The starting design is an 81-residue helical minibinder that lies against the strands of its target, 4a-hydroxytetrahydrobiopterin dehydratase, mainly through its fourth helix. Every structure and binding outcome here comes from prediction, not measurement.

Target sequence: MKRSRKKARAATIHIYGAEPMNAPTGWAIVEQRLMREFEFPNFSSAKNFVDLISEVAEEVNHHPDLHLGWGYVVVELFTHDEEKITEKDTEMARRINALMED

Starting design: SERERRRRMYVKRMLQAIDDTLKYMKLTESERRDLEELGEAIREGEDPRDVIELAQEQVKRHPRMGKIYRMVYFWLSMILQ

The predicted pose of the binder on its target:
Amino acid sequence: MKRSRKKARAATIHIYGAEPMNAPTGWAIVEQRLMREFEFPNFSSAKNFVDLISEVAEEVNHHPDLHLGWGYVVVELFTHDEEKITEKDTEMARRINALMED
Amino acid sequence: SERERRRRMYVKRMLQAIDDTLKYMKLTESERRDLEELGEAIREGEDPRDVIELAQEQVKRHPRMGKIYRMVYFWLSMILQ
């Protein structure tokens, strides 16, 4: 019998002063960056998540800024050569979301 | 309450990030003074909206410090949710 798996839900984040744009689920627009925080039970699992993000970033050749703390990772996405959020950022955000789903 | 617990968590993260920046980065006197002011406003429990305005003023003076201000901004916004 297949057991129903409860998917971790990203909280919808409403940022004071944020641009009125559609961001991928769980991401907020902060000072022209896509940003999302991911929580983990310890430092090691947060670091493993950074490693997974790094693999995706190398695959697609688009790299986020990562802030690793004990039990959390904050990810920032931005396209520097265009000086704005682009489809590369929103696609990367969706790829990162998928890492939380299995 | 759960809202109070969440607020305390984000306050702690902001203060730790500010303290780390003060400790590990070489800052001008102006950068240090402003970041200390921001930390004190958070520590005193000032209204997150007022702290956001303060951070917005400070980042204009210190453009190379955008990352710490974005992190603080992000966590203040999560408190406001």

On binder helix 4, Lys67 rests against target His67, and Met71 against target His67 and Val74. Arg70 forms a salt bridge with target Glu76, Tyr73 meets target Val30 and Glu31, and Phe74 lies across target Met35, Arg36, Glu37 and Val74. Trp75 hydrogen-bonds to target Glu37, and Ser77 to the backbone of target Tyr16. From helix 1, Arg13 reaches target Glu37, Glu39 and Tyr72. Each mutant is made from, and compared with, the best binder so far, called the parent sequence.

The first mutant is R13K. Arg13 forms salt bridges with target Glu37 and Glu39 and leans on target Tyr72. Following R13K, the target is predicted to be bound about as well as by the parent sequence, which is retained. Lys13 loses the Glu39 bridge but keeps the other contacts, so a long, positive side chain of either kind seems adequate.

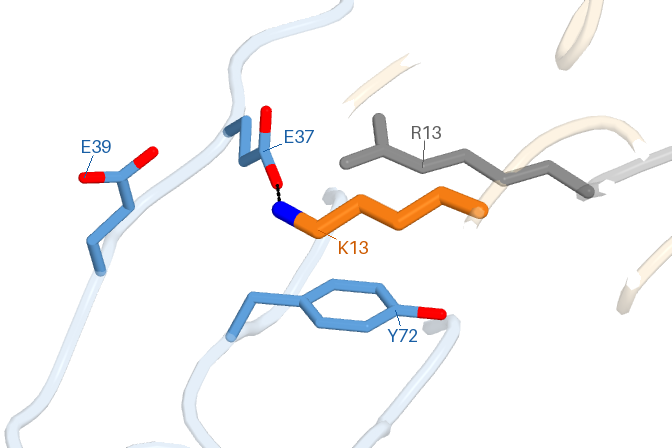
R13K beside target Glu37, Glu39 and Tyr72, with the old side chain in gray, the new one in orange and target residues in blue. The close-ups each come from a single predicted structure, whose polar contacts are dashed; some don't hold up in repeat predictions, and the text doesn't count them.

In R70W + Q81Y, the arginine being replaced lies against target Glu31 and Arg33 and pairs with Glu76, while the binder's terminal Gln81 has no lasting contact. Summed up briefly, the prediction is far worse. The mutant cannot be placed reliably on the target. A rigid indole may fit badly where arginine could bend, though this pair alone cannot separate the changes.

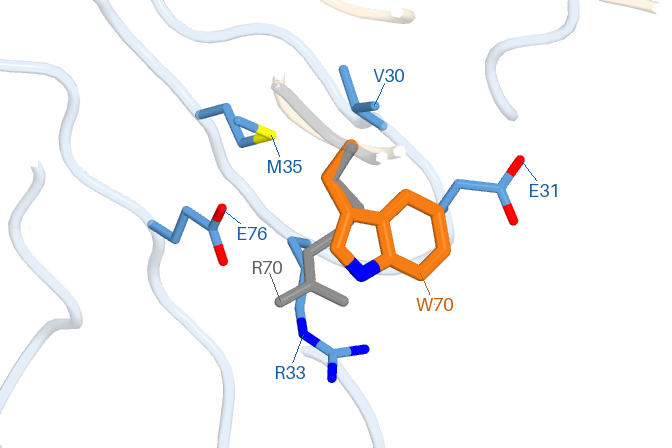
R70W overlaid on the parent sequence's pose, near target Glu31, Arg33 and Glu76.

A17V + R49E alters positions on helices 1 and 3, neither in steady contact with the target. Relative to the parent sequence, it is predicted to be beneficial for binding, and both changes carry forward. Val17 grazes target His67, Glu49 forms a salt bridge with target Arg9, and binder Met9 now meets target Glu39. The charge reversal plausibly suits the target's basic N-terminal stretch, but neither change is tested alone.

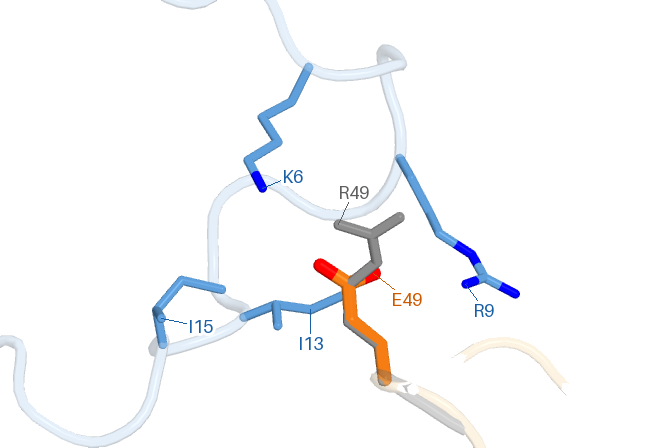
R49E with target Lys6, Arg9, Ile13 and Ile15.

M71L + W75A replaces Met71, which touches target His67 and Val74, and Trp75, which covers target Tyr72 and Val74 while hydrogen-bonding to Glu37. In the model, this pair disfavors binding. Leu71 keeps the methionine's partners, but Ala75 holds none, and the binder shifts, with Arg70 gaining a bridge to target Glu31. Losing the large ring is the likelier cause.

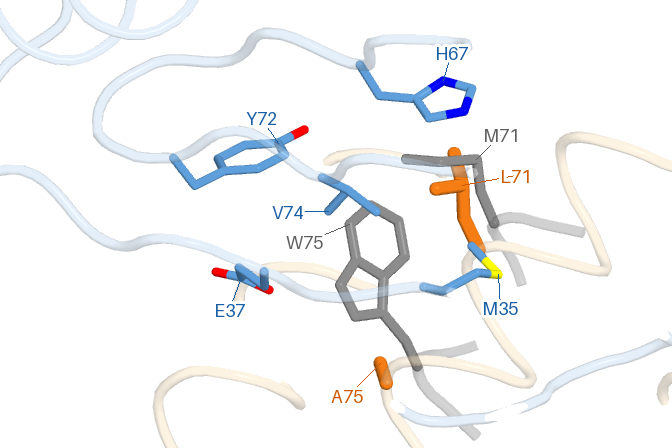
M71L + W75A with target Glu37, His67, Tyr72 and Val74.

R70W now comes alone, removing the arginine that lies along target Glu31, Arg33 and Glu76. Following this change, the target is expected to be bound far worse than by the parent sequence. No dependable pose emerges. Tryptophan is thus damaging without Q81Y, perhaps because its fused rings cannot be accommodated here.

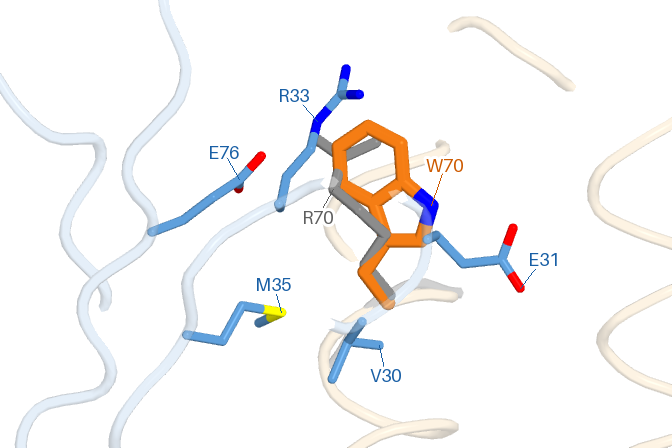
R70W with target Val30, Glu31, Arg33, Met35 and Glu76.

R13T + L80E exchanges Arg13, now bridging to target Glu37 and resting on Tyr72, and binder Leu80, which has no regular target partner. The computed verdict, in short, is far worse. The placement is too uncertain for contacts to be read. Threonine lacks arginine's reach and charge, although a new acid near the end of helix 4 could also contribute.

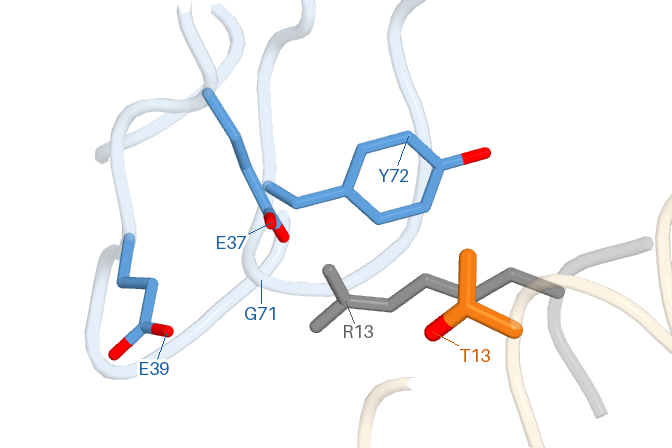
R13T with target Glu37, Glu39, Gly71 and Tyr72.

W75R puts a positive charge in place of the ring that touches target Glu37, Tyr72 and Val74. Relative to the parent sequence, it is predicted to be detrimental to binding. Arg75 forms a salt bridge with Glu37 but leaves the other two. In the shifted pose, binder Arg5 and Arg70 pair with target Glu39 and Glu31, respectively, and binder Gln56 meets target Tyr16, while Arg70 stops packing against target Glu76. Extra charge pairs apparently cannot replace the ring's packing.

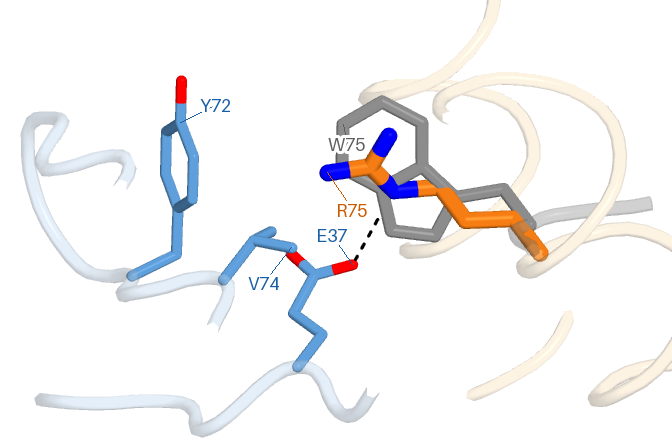
W75R with target Glu37, Tyr72 and Val74.

R13L + Y73V changes Arg13, the partner of target Glu37 and Tyr72, and Tyr73, which both packs against and hydrogen-bonds to target Glu31. Together they strongly disfavor modelled binding. Leu13 keeps only Tyr72, and Val73 meets target Val30. As the binder moves, its Arg6 replaces its Met9 at target Glu39, and its Gln56 hydrogen-bonds to target Glu31. The lost bridge to Glu37 may matter, as may valine's poor fit to helices.

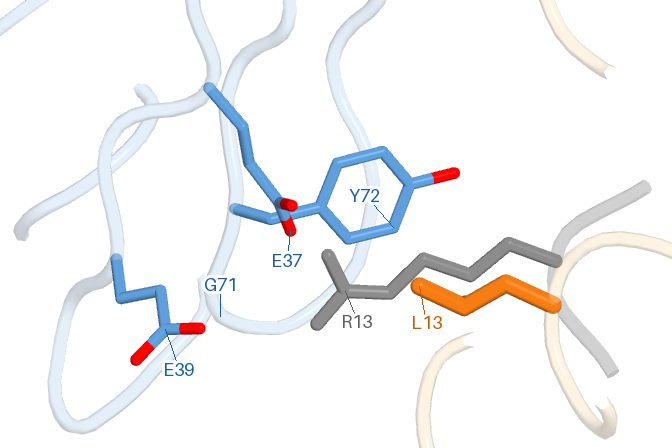
R13L with target Glu37, Glu39, Gly71 and Tyr72.

R70L removes a charge that attracts target Glu76 but also sits close to the positive target Arg33. Following R70L, predicted binding is about level with the parent sequence, so Arg70 stays. Leu70 fits against target Glu31, Arg33, Met35 and Glu76, and binder Lys67 takes over the salt bridge. Added packing and relief from repulsion may offset what is lost, suggesting that this position need not be charged.

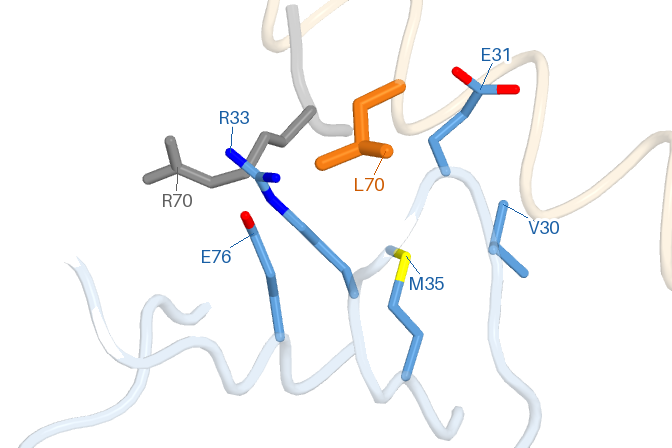
R70L with target Glu31, Arg33, Met35 and Glu76.

M71L + W75N again replaces the methionine on target His67 and Val74 and the tryptophan on target Glu37, Tyr72 and Val74. Put briefly, the prediction is much worse. Leu71 preserves its position's contacts, but Asn75 finds no stable partner, the pose shifts, and binder Met9 leaves target Glu39. Asparagine can donate a hydrogen bond, yet it is probably too short and polar to stand in for an indole.

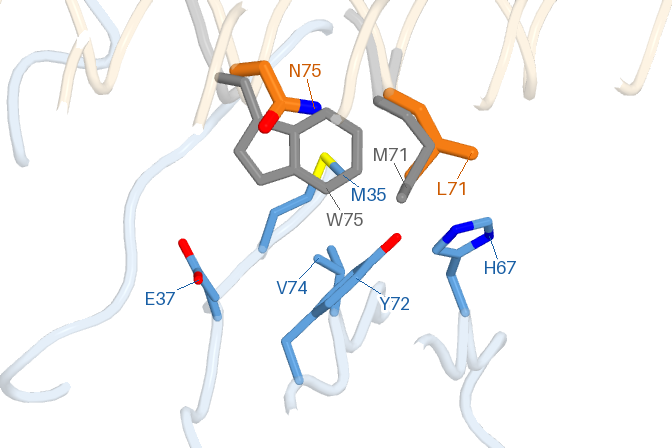
M71L + W75N with target Glu37, His67, Tyr72 and Val74.

R13I + Y73K swaps out the arginine at target Glu37 and Tyr72 and the tyrosine at target Glu31. Against the parent sequence, it is expected to be highly detrimental to binding. The model settles on no clear arrangement. Any attraction between Lys73 and target Glu31 seems insufficient, and the loss cannot be assigned to either change.

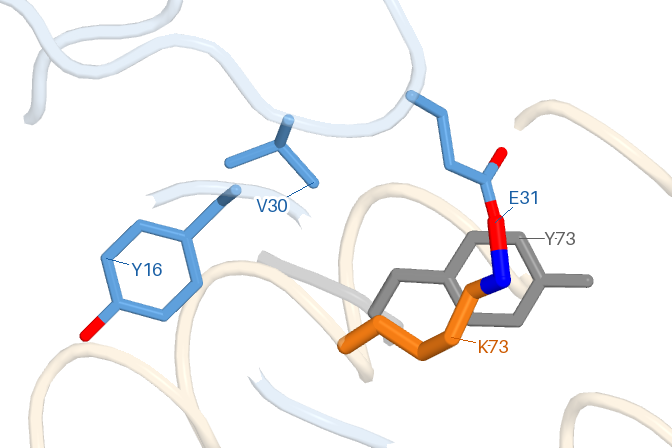
Y73K with target Tyr16, Val30 and Glu31.

R13W + W75I alters two binder residues that both contact target Glu37 and Tyr72, with Trp75 also covering target Val74. This combination heavily disfavors predicted binding. There is no trustworthy pose to inspect. Giving up the salt bridge and the original hydrogen bond to Glu37 together is a plausible cause, and a tryptophan at position 13 does not appear to compensate.

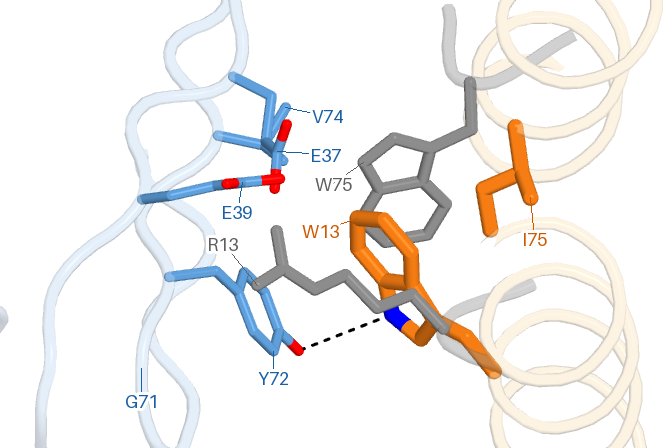
R13W + W75I with target Glu37, Glu39, Tyr72 and Val74.

R70Y + F74Y replaces Arg70, on target Glu31, Arg33 and Glu76, and Phe74, which spans target Val30, Met35, Arg36, Glu37 and Val74. Following these changes, the target is predicted to be bound worse than by the parent sequence. Tyr70 gains target Met35 but leaves Glu76, which pairs with binder Lys67. Tyr74 gains target Ala28 and a hydrogen bond to the Glu37 backbone, but loses Val74. The hydroxyl may pull that ring off its nonpolar seat, though either tyrosine could be responsible.

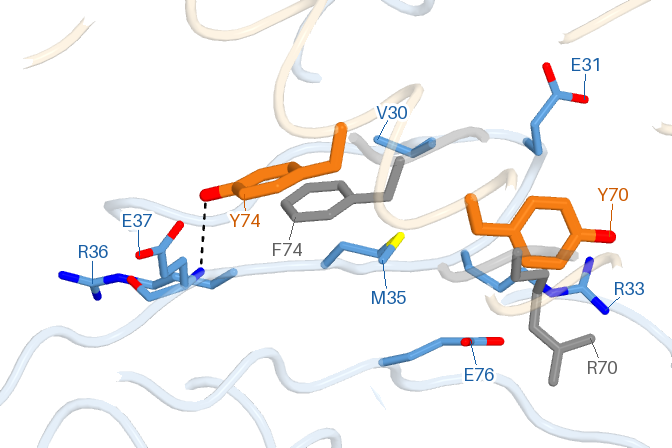
R70Y + F74Y with target Glu31, Arg33, Met35, Arg36, Glu37 and Glu76.

V59Y + M71L combines a change at Val59, on helix 3 and without steady target contact, with one at Met71, on target His67 and Val74. In a word, the prediction is better, and this mutant becomes the parent sequence. Leu71 keeps the same partners and Tyr59 has no consistent one, but the pose shifts. Binder Arg6 and Arg13 bridge to target Glu39 as binder Met9 leaves it, and Lys67 hydrogen-bonds to the backbone of target Leu66. The gain may come from this reseating, since the changed residues' own contacts do not explain it.

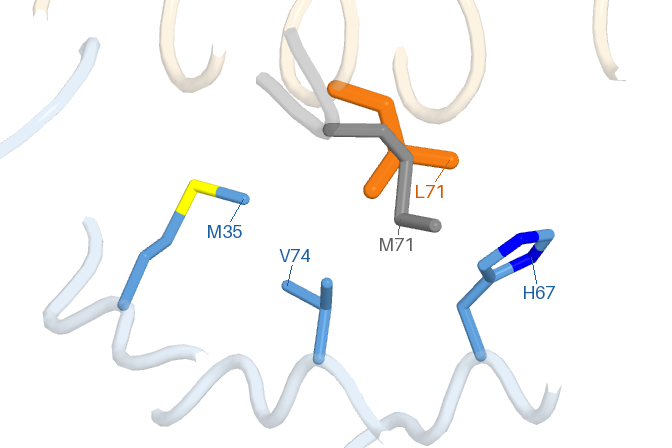
M71L with target Met35, His67 and Val74.

R70G + L71I changes Arg70, now against target Glu31, Arg33, Met35 and Glu76, and Leu71, against target His67 and Val74. Relative to the parent sequence, it is computed to be very detrimental to binding. The binder has no well-defined placement. Glycine removes the side chain and isoleucine branches near the backbone, so both packing and helix stability may suffer.

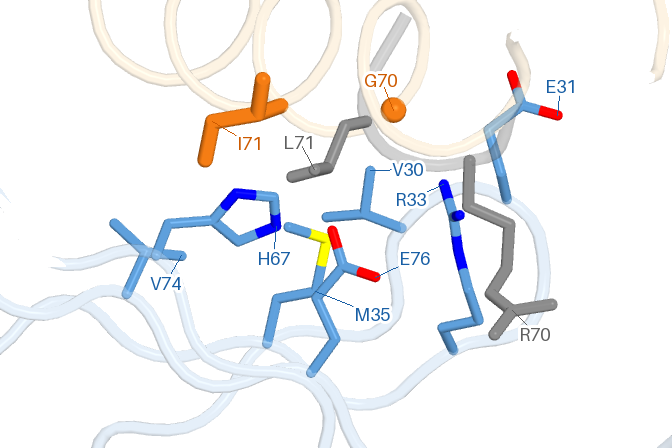
R70G + L71I with target Glu31, Arg33, Met35, His67, Val74 and Glu76.

In Y10H + L71T, the outgoing Tyr10 only brushes target Glu37, while Leu71 sits on target His67 and Val74. The pair disfavors binding in the model. His10 hydrogen-bonds to Glu37, but Thr71 merely skims target Met35. With the pose shifted, binder Lys67 meets target Asp65, Arg6 loses target Glu39, and Arg70 loses target Met35. Reduced nonpolar packing at position 71 may outweigh the new hydrogen bond.

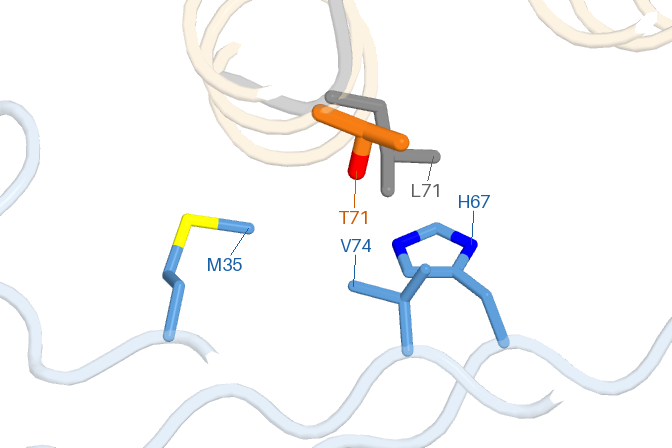
L71T with target Met35, His67 and Val74.

L71D puts an acid where leucine covers target His67 and Val74. Following L71D, the target is expected to be bound far worse than by the parent sequence. Asp71 hydrogen-bonds to His67 but leaves Val74 and lies near the negative target Glu76. Binder Lys67 trades its bond to target Leu66 for a bridge to Glu76. Repulsion and the cost of placing a charge on a nonpolar patch probably explain the drop.

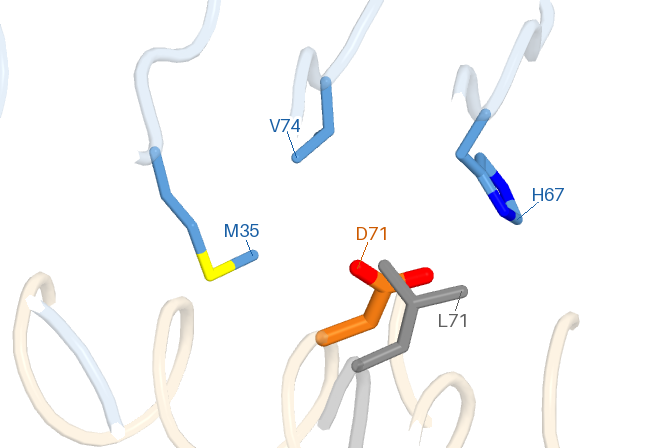
L71D with target Met35, His67 and Val74.

V17M + K67R enlarges Val17, in slight contact with target His67, and Lys67, which hydrogen-bonds to the backbone of target Leu66. In a word, the computed result is worse. Met17 has no persistent contact and Arg67 only just reaches target Glu76. Binder Arg13 also loses target Glu39, and Arg70 loses target Met35. Either larger side chain might be loosening the surrounding fit.

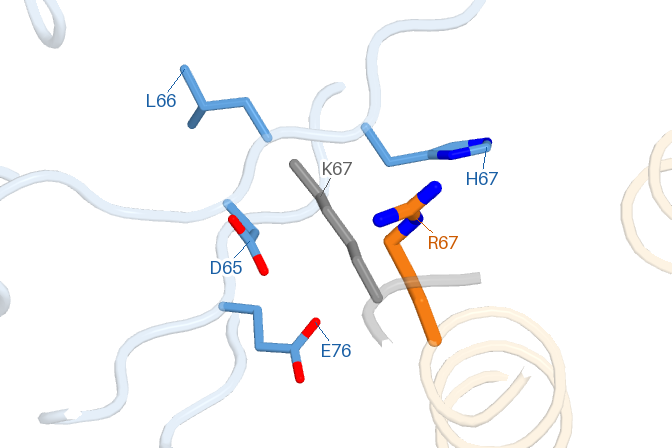
K67R with target Asp65, Leu66, His67 and Glu76.

Y73L replaces a tyrosine that now rests on target Val30 and Glu31 without a hydrogen bond. Relative to the parent sequence, it is predicted to be greatly beneficial for binding, and it is kept. Leu73 stays against Glu31, to which binder Gln56 now hydrogen-bonds. A compact side chain that favors helices more than valine does may let the binder settle closer, but these modest contact differences do not fully explain so large a gain.

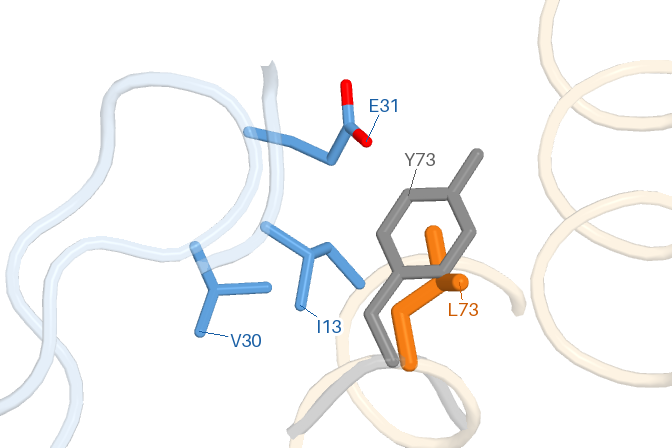
Y73L with target Ile13, Val30 and Glu31.

The best design overall is A17V + R49E + V59Y + M71L + Y73L, predicted to bind far better than the start, with a confidently modelled interface.

Final design: SERERRRRMYVKRMLQVIDDTLKYMKLTESERRDLEELGEAIREGEDPEDVIELAQEQYKRHPRMGKIYRLVLFWLSMILQ

In this model, helices 2 and 3 also engage the target's N-terminal loop. Binder Glu37 and Glu57 form salt bridges with target Arg3 and Arg5, respectively, with binder Leu54 and Glu53 packed alongside. Binder Tyr59 now touches target Glu31, while the earlier bridge from Glu49 to target Arg9 is not among the final contacts.

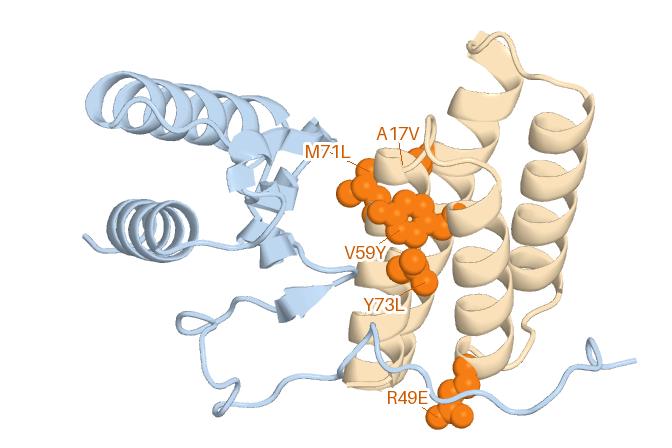
The whole final complex, with the target in pale blue, the binder in pale orange and side chains that differ from the start as orange spheres.

For this target, the predictions favor a helix that lays nonpolar side chains across the strands: Leu71 on target His67 and Val74, Phe74 over target Val30, Met35 and Val74, and Trp75 on target Tyr72 and Val74 with a hydrogen bond to Glu37. At binder position 73, beside target Glu31, they clearly prefer leucine to tyrosine. Position 70 accepts arginine or leucine, and position 13 suits arginine or lysine reaching target Glu37. Acidic residues facing the target's basic N-terminal loop appear compatible, though their contribution is not isolated.

The predictions argue most directly against tryptophan at binder position 70, aspartate at 71 and arginine at 75. Paired changes also caution against uncharged residues at 13, glycine at 70, threonine or isoleucine at 71, smaller residues at 75, and tyrosines at 70 and 74 together. At the center of this interface, mutants that trade nonpolar packing for a new hydrogen bond or salt bridge are repeatedly predicted to bind less well.